The target was a VRR-NUC domain-containing protein from an unclassified Mesorhizobium, possibly a single domain of it: MSEHQIQVSIISYLDRVLPSTIRAVGVSNNPRSAIAGAKEKARGMRKGFPDILLTGAFHGLLEVKQEGSYLRPEQEEWRDFLAAQQVPVAVVRSIDDVRETLTGWGVRLREAA

The starting design was a 75-residue minibinder: QLTPMALFIFLMAQFWSIADDLSDDDYDELEDLVGRAEEAKDRDPAEFRRLLRKLAKRVEELMAEVDEAKRRAAQ

Predicted structure:
């Protein structure tokens, strides 16, 4: 299963199990435009940012990886920076990883445990 | 409890999550706020917090507009 397919599955799961006070959205890493240097700088700023944003009553980020894949250097930089800011961030490879991560963060899920 | 820097990160992520759905004008407005906030974060904490409040308000409004547009398209 590709990382994109895994991400789609995870977002579908999150839409079902998150309380109404928390939403999950995919974060686009593709800049709108390749024109002008400022817009190219914005494209560079987004490089390696985690794939899924949780926001609302809880804030956190999920990086989706296939089994056996490693974080790229720009992903590691964002992960280290986010950790230094005490932003919840985790690498997830499956719906089970997501469930375990959310439980560990103290997020209440609508599905039966 | 979010530090100002963590809040800035989440506001940028929210912007990026809707960036492809924004008009060029709205996109440029948010990019300007992000750039100004980035410049202020190390120089002027009060200005940084002020810009974060503006960014938060605009992102919230634009996310609601994008959500509404998507609901209409699904009908």
């Amino acid at each position: 299963m590709s990382e994109h397919q895994i991400q789609v599955s995870i977002i579908s799961y999150l839409d079902r199990v998150l309380p109404s006070t928390i939403r999950a959205v995919g974060v686009s890493n593709n800049p709108r435009s390749a024109i002008a240097g400022a817009k190219e700088k914005a494209r560079g700023m987004r490089k390696g940012f985690p794939d899924i944003l949780l926001t609302g009553a809880f804030h956190g980020l999920l990086e989706v990886k296939q089994e056996g894949s490693y974080l790229r250097p720009e992903q590691e930089e964002w992960r280290d920076f986010l950790a230094a800011q005490q932003v919840p961030v985790a690498v997830v490879r499956s719906i089970d990883d997501v469930r375990e991560t959310l439980t560990g963060w103290g997020v209440r899920l609508r599905e039966a445990a | 409890q979010l530090t100002p820097m963590a809040l800035f990160i989440f506001l940028m992520a929210q912007f990026w999550s809707i960036a492809d759905d924004l008009s060029d004008d709205d996109y440029d407005e948010l990019e300007d706020l992000v750039g100004r906030a980035e410049e202020a974060k190390d120089r002027d904490p009060a200005e940084f917090r002020r810009l974060l409040r503006k960014l938060a308000k605009r992102v919230e409004e634009l996310m609601a507009e994008v959500d509404e547009a998507k609901r209409r398209a699904a009908q």

The site combined a hydrophobic patch, including target Phe49, Leu53, Phe81 and Leu82, with basic residues such as Arg23, Arg32 and Lys39. The binder laid helix 1 across the patch, while helices 2 and 3 offered acidic side chains to the basic ones. All structures and binding effects were computed, not measured. Each variant was made from, and compared with, the incumbent, the best design at that point.

## Variant 1

Glu38Asp, in binder helix 2, was predicted to strengthen binding. The glutamate had made no lasting contact, whereas the aspartate formed a salt bridge with target Lys41 and lay against target Met45, as binder Val34 now did too. The shorter side chain probably placed its charge more favorably. This variant became the incumbent.

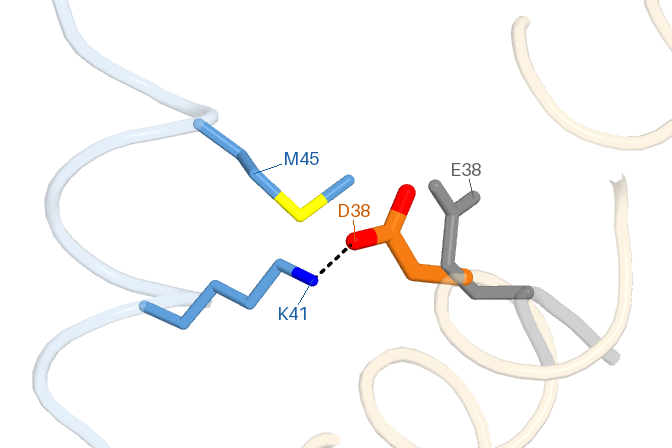
Glu38Asp beside target Lys41 and Met45, with the old side chain in gray, the new one in orange and target residues in blue. In every panel, a dashed line is a polar contact in that particular model; the text goes by what most predictions agree on, which may be fewer bonds.

## Variant 2

Glu39Asp, at the next position, was expected to enhance affinity and was carried forward. The glutamate had only grazed target Lys41, the aspartate found no steady partner, and binder Val34 lost its packing on target Met45. These contacts did not explain the gain.

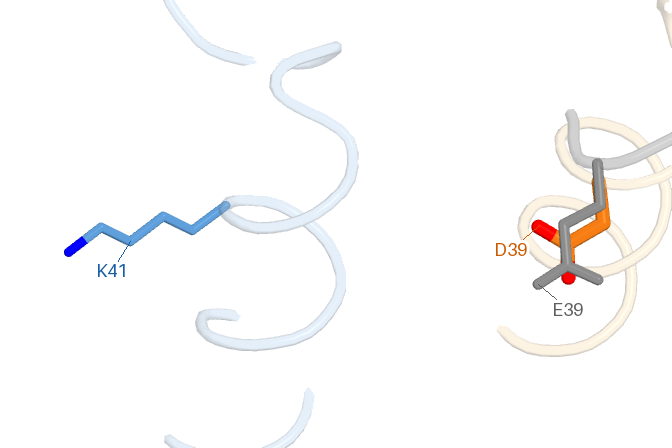
Glu39Asp with target Lys41.

## Variant 3

Met63Gln, in helix 3, was predicted to weaken binding greatly and was dropped. Both side chains merely brushed target Arg23. Elsewhere, binder Asp39 gained a salt bridge to target Lys41, but binder Gln14 lost its packing on target Leu53 and its hydrogen bond to Thr55, and binder Tyr27 left target Ala36. The polar replacement may have disturbed the binder's own helix packing.

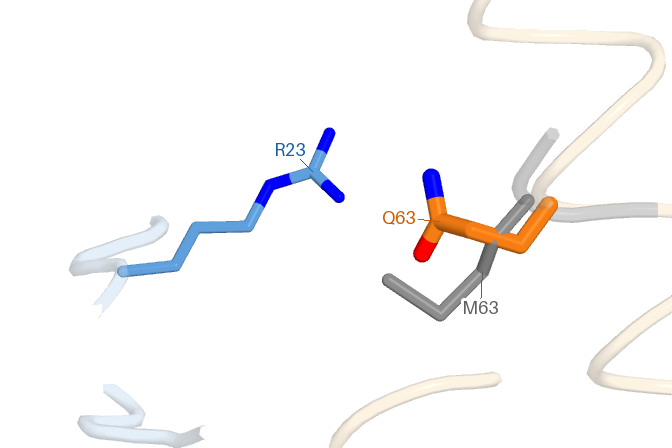
Met63Gln with target Arg23.

## Variant 4

Glu31Asp + Asp67Leu was expected to reduce affinity, so the incumbent stood. At position 31 in helix 2, either acid paired with target Arg43 while lying near the like charge of target Glu40. In helix 3, leucine could not maintain the salt bridge from Asp67 to target Arg23. That loss was a plausible cause, although this variant did not separate the replacements.

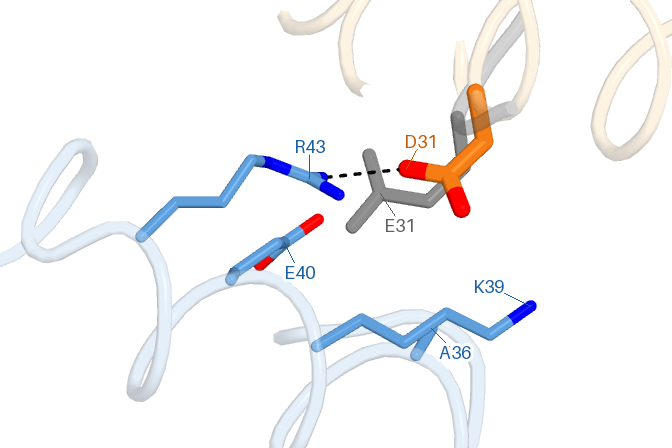
Glu31Asp with target Ala36, Lys39, Glu40 and Arg43.

## Variant 5

Ala19Ser, near the end of helix 1, was predicted to strengthen binding. Serine kept the backbone hydrogen bond to target Arg32 and added a hydrogen bond to target Arg46, while binder Asp20 regained one to target Ser28. Binder Tyr27 lost contact with target Ala36 and Glu40, and binder Glu31 no longer sat near that acid. A small hydroxyl group seemed to suit this polar edge, and the replacement was retained.

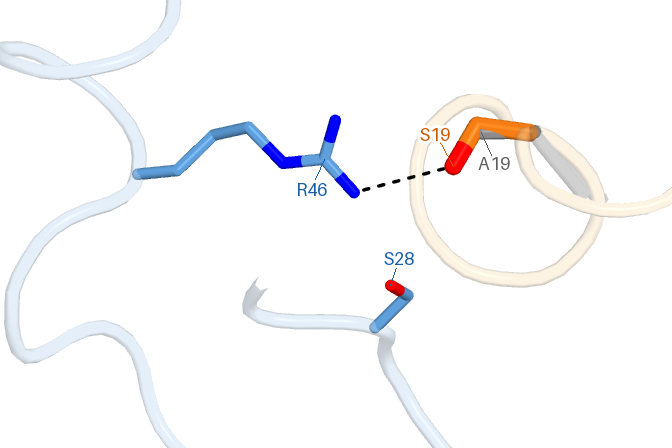
Ala19Ser with target Ser28 and Arg46.

## Variant 6

Glu31Asp alone was expected to reduce affinity and was not adopted. The glutamate had rested on target Ala42. The aspartate instead formed salt bridges with target Lys39 and Arg43, and binder Asp38 also met Arg43. However, Asp31 came close to target Glu40, and repulsion there may have outweighed the new pairings.

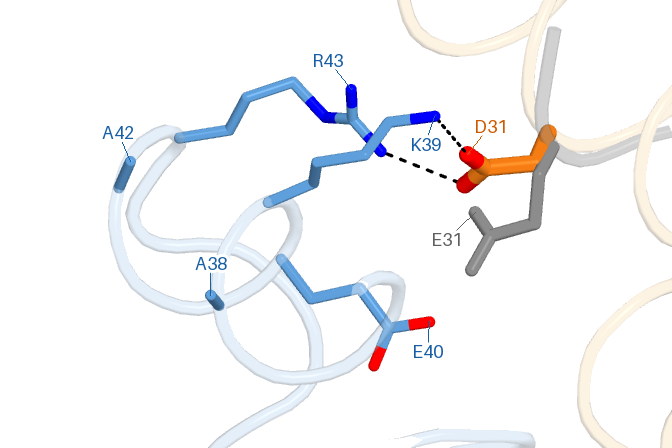
Glu31Asp with target Ala38, Lys39, Glu40, Ala42 and Arg43.

## Variant 7

With Ile9Leu + Asp38His, binding was predicted to weaken sharply, and the pair was discarded. Binder Ile9, in helix 1, had nestled against target Phe49, Phe81, Leu82 and Gln85, and binder Asp38 against target Met45. The variant could not be placed reliably on the target, so neither the altered branching nor the lost acid could be singled out.

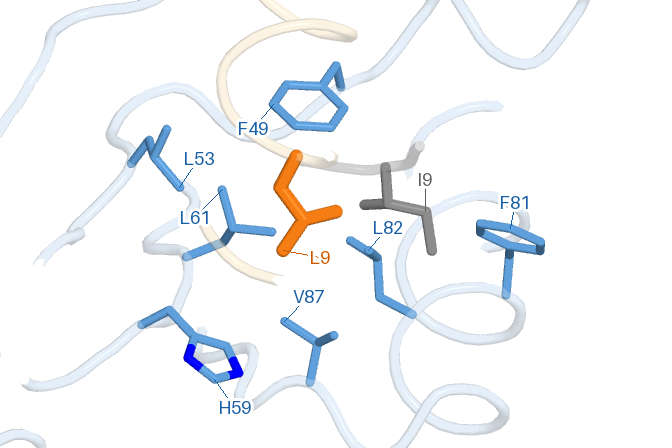
Ile9Leu with target Phe49, Leu53, His59, Leu61, Phe81, Leu82 and Val87.

## Variant 8

Ile9Met was expected to reduce affinity markedly and was set aside. Although methionine is also hydrophobic, no dependable binding mode emerged. The pocket around target Phe49, Phe81 and Leu82 apparently favored the compact, β-branched shape of isoleucine over a longer, flexible chain.

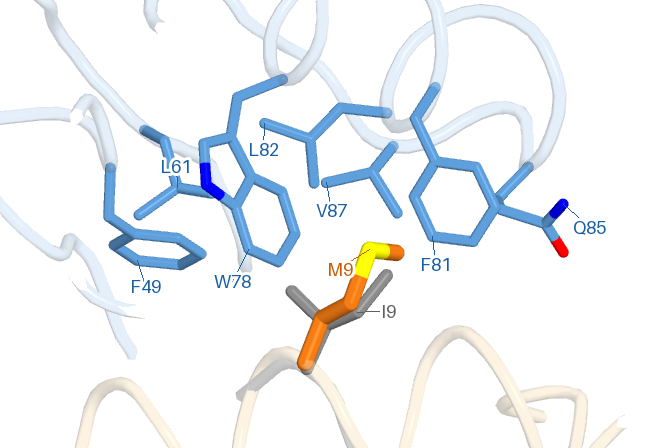
Ile9Met with target Phe49, Leu61, Trp78, Phe81, Leu82, Gln85 and Val87.

## Variant 9

Ile9Leu + Asp20Gln was predicted to weaken binding severely, leaving the incumbent in place. The position of the binder was again uncertain. Removing Asp20 put its hydrogen bond to target Ser28 at risk, but the result also fitted a shape requirement at position 9. Leucine there was never tested alone.

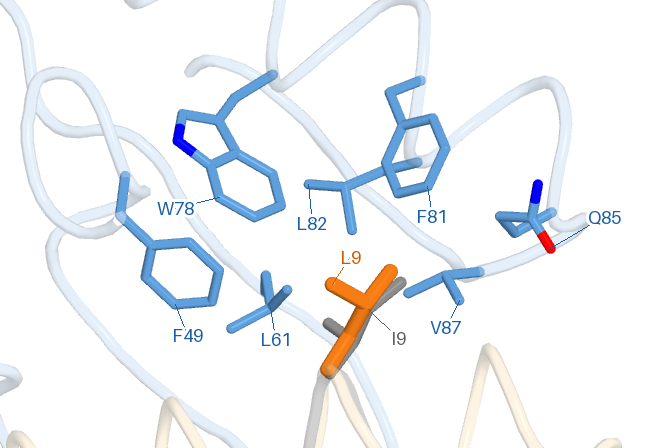
Ile9Leu, overlaid on the earlier design's pose, with target Phe49, Leu61, Trp78, Phe81, Leu82, Gln85 and Val87.

## Variant 10

For Ala13Lys, in helix 1, a large reduction in affinity was expected, and the variant was rejected. The alanine had fitted against target Phe49 and Leu53, whereas lysine gave no credible complex. A long, charged side chain probably found neither room nor a partner there.

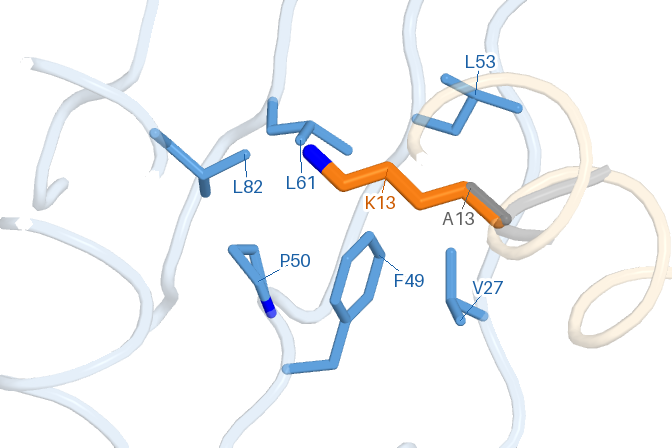
Ala13Lys, overlaid on the earlier design's pose, with target Val27, Phe49, Pro50, Leu53, Leu61 and Leu82.

## Variant 11

Phe10Lys, also in helix 1, was predicted to weaken binding substantially and was not kept. The ring had covered target Leu53, His59, Gly60, Leu61 and Val87. With lysine, the binding mode was unresolved, perhaps because burying a charge on this mostly nonpolar surface was costly.

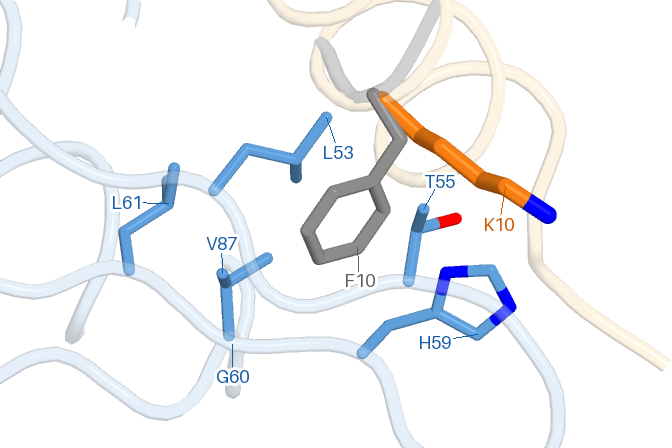
Phe10Lys, overlaid on the earlier design's pose, with target Leu53, Thr55, His59, Gly60, Leu61 and Val87.

## Variant 12

Ala6Val + Phe10Ile was expected to enhance affinity, and it became the incumbent. Valine packed against target Val87, which alanine had scarcely reached. Isoleucine, a helical turn away, kept only His59 among the ring's target partners, and binder Ile9 lost contact with target Gln85. The larger and smaller side chains may have complemented each other while keeping the surface hydrophobic, but neither could be credited alone.

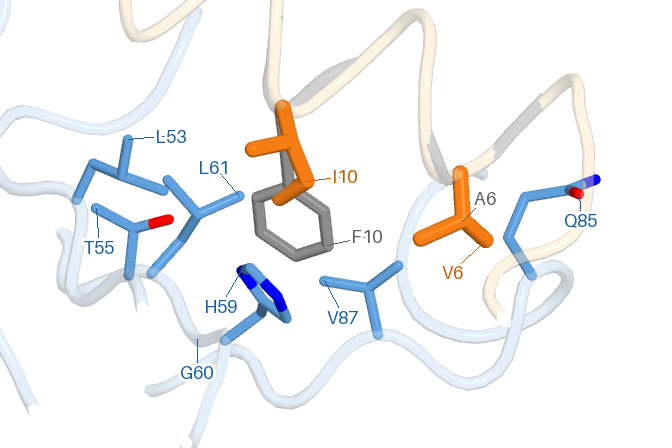
Phe10Ile and Ala6Val with target Leu53, Thr55, His59, Gly60, Leu61, Gln85 and Val87.

## Variant 13

Tyr27Leu, in helix 2, was predicted to weaken binding and was dropped. Leucine still leaned on target Arg32, but the backbone hydrogen bond from binder Ser19 to that arginine disappeared. New contacts of binder Ile9 with target Gln85, and of binder Glu31 with target Arg43, including a salt bridge, did not compensate. An aromatic ring may have held Arg32 in position better.

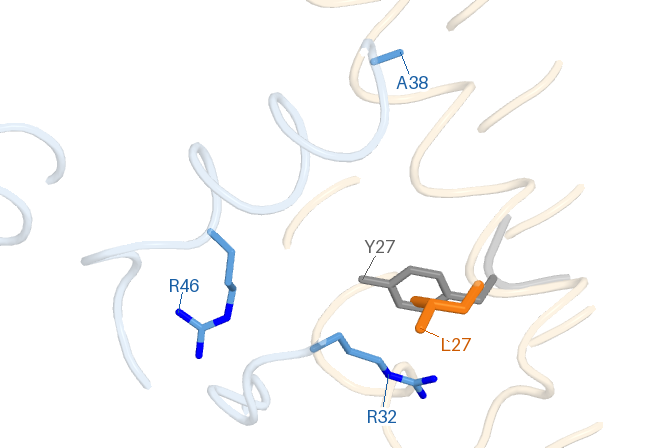
Tyr27Leu with target Arg32, Ala38 and Arg46.

## Variant 14

Phe8Trp, in helix 1, was expected to reduce affinity considerably, and phenylalanine stayed. Both rings lay on target Met45, and binder Ile9 regained target Gln85. The contacts did not account for the decline, though the bulkier indole may have caused crowding.

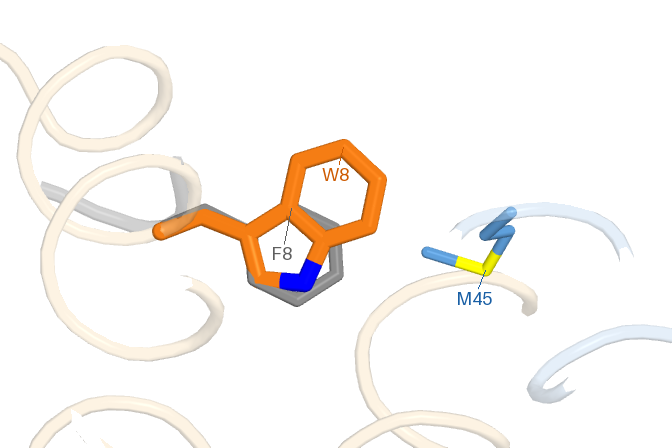
Phe8Trp with target Met45.

## Variant 15

Leu22Lys, in the loop after helix 1, was predicted to weaken binding greatly and was discarded. The leucine backbone had hydrogen-bonded to target Arg32, and no reliable complex was obtained with lysine. The added charge may have repelled the arginine or reshaped the loop.

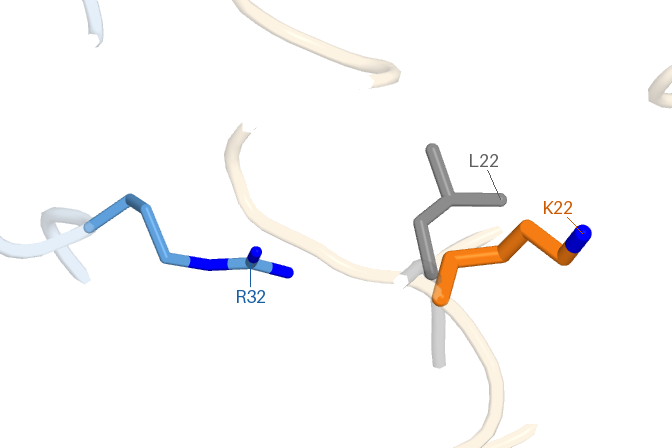
Leu22Lys, overlaid on the earlier design's pose, with target Arg32.

## Variant 16

The reversion Asp39Glu was expected to leave affinity essentially unchanged, and the aspartate remained. In this incumbent, Asp39 formed a salt bridge with target Lys41, whereas glutamate only skimmed target Ala38. Binder Glu31 also left target Ala42. The salt bridge therefore seemed dispensable, and the earlier advantage of aspartate may have depended on context.

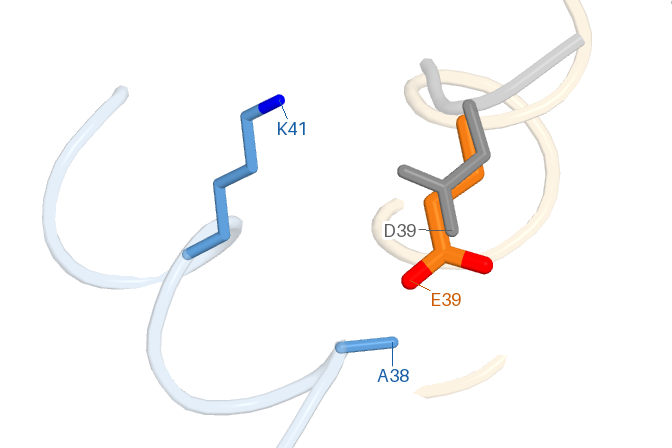
Asp39Glu with target Ala38 and Lys41.

## Variant 17

Asp28Glu, in helix 2, was predicted to have little effect on binding and was not carried forward. Here the aspartate lacked a steady partner, while the longer glutamate reached target Lys39, and binder Tyr27 gained a hydrogen bond to the backbone of target Arg32. These peripheral additions apparently contributed little.

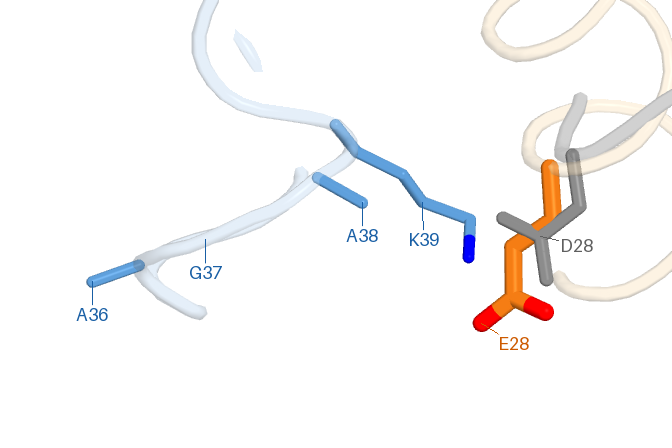
Asp28Glu with target Ala36, Gly37, Ala38 and Lys39.

## Variant 18

Glu31Asp, retested in the newer incumbent, was expected to give similar affinity, so glutamate stayed. Aspartate kept the packing on target Lys39 but lost that on Ala42. It did not crowd target Glu40 this time, which may explain why it was tolerated.

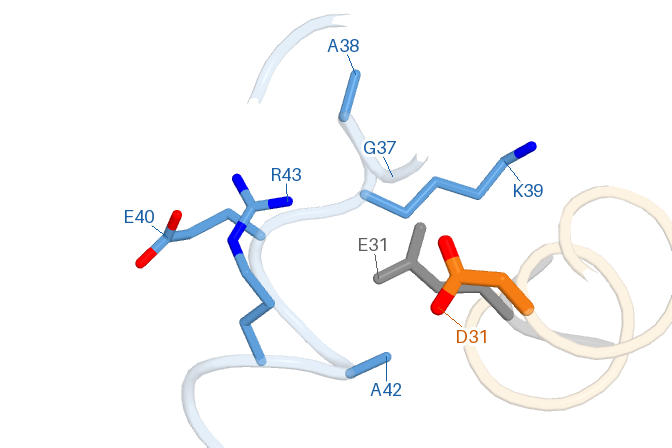
Glu31Asp with target Gly37, Ala38, Lys39, Glu40, Ala42 and Arg43.

## Resulting design

The best design was variant 12, which carried Ala6Val + Phe10Ile + Ala19Ser + Glu38Asp + Glu39Asp and was predicted, with a confidently modelled interface, to bind far more strongly than the start: QLTPMVLFIILMAQFWSISDDLSDDDYDELEDLVGRADDAKDRDPAEFRRLLRKLAKRVEELMAEVDEAKRRAAQ

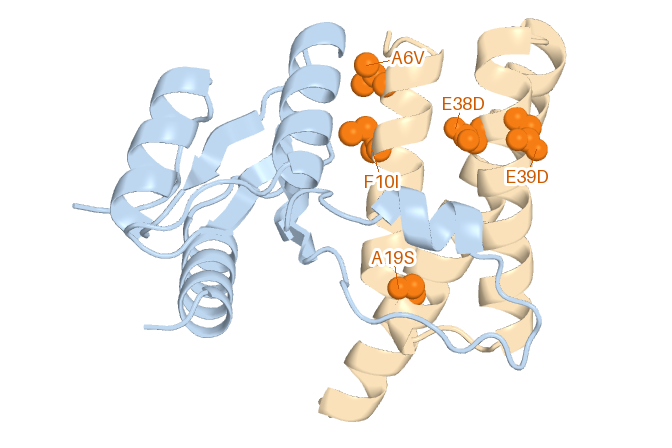
The whole final complex, with the target in pale blue, the binder in pale orange and side chains that differ from the start as orange spheres.

The predictions favored a closely fitted hydrophobic face on binder helix 1: isoleucine at 9 against target Phe49, Phe81 and Leu82, a small residue at 13 against Phe49 and Leu53, and Val6 paired with Ile10 against Val87 and His59. Binder Phe8 and Met12 covered target Met45, and binder Trp16 spanned target Val27, Met45, Arg46 and Phe49, although positions 12 and 16 were never varied.

Around that face, they favored serine at binder position 19, an aromatic residue at 27 and an undisturbed loop at 22, all adjoining target Arg32. Aspartate at 38 suited target Lys41, and aspartate at 67 probably suited target Arg23. Either acid served at 28, 31 and 39 in the final design. The predictions argued against lysine at 10, 13 or 22, methionine and possibly leucine at 9, tryptophan at 8 and glutamine at 63, and suggested keeping binder acids clear of target Glu40.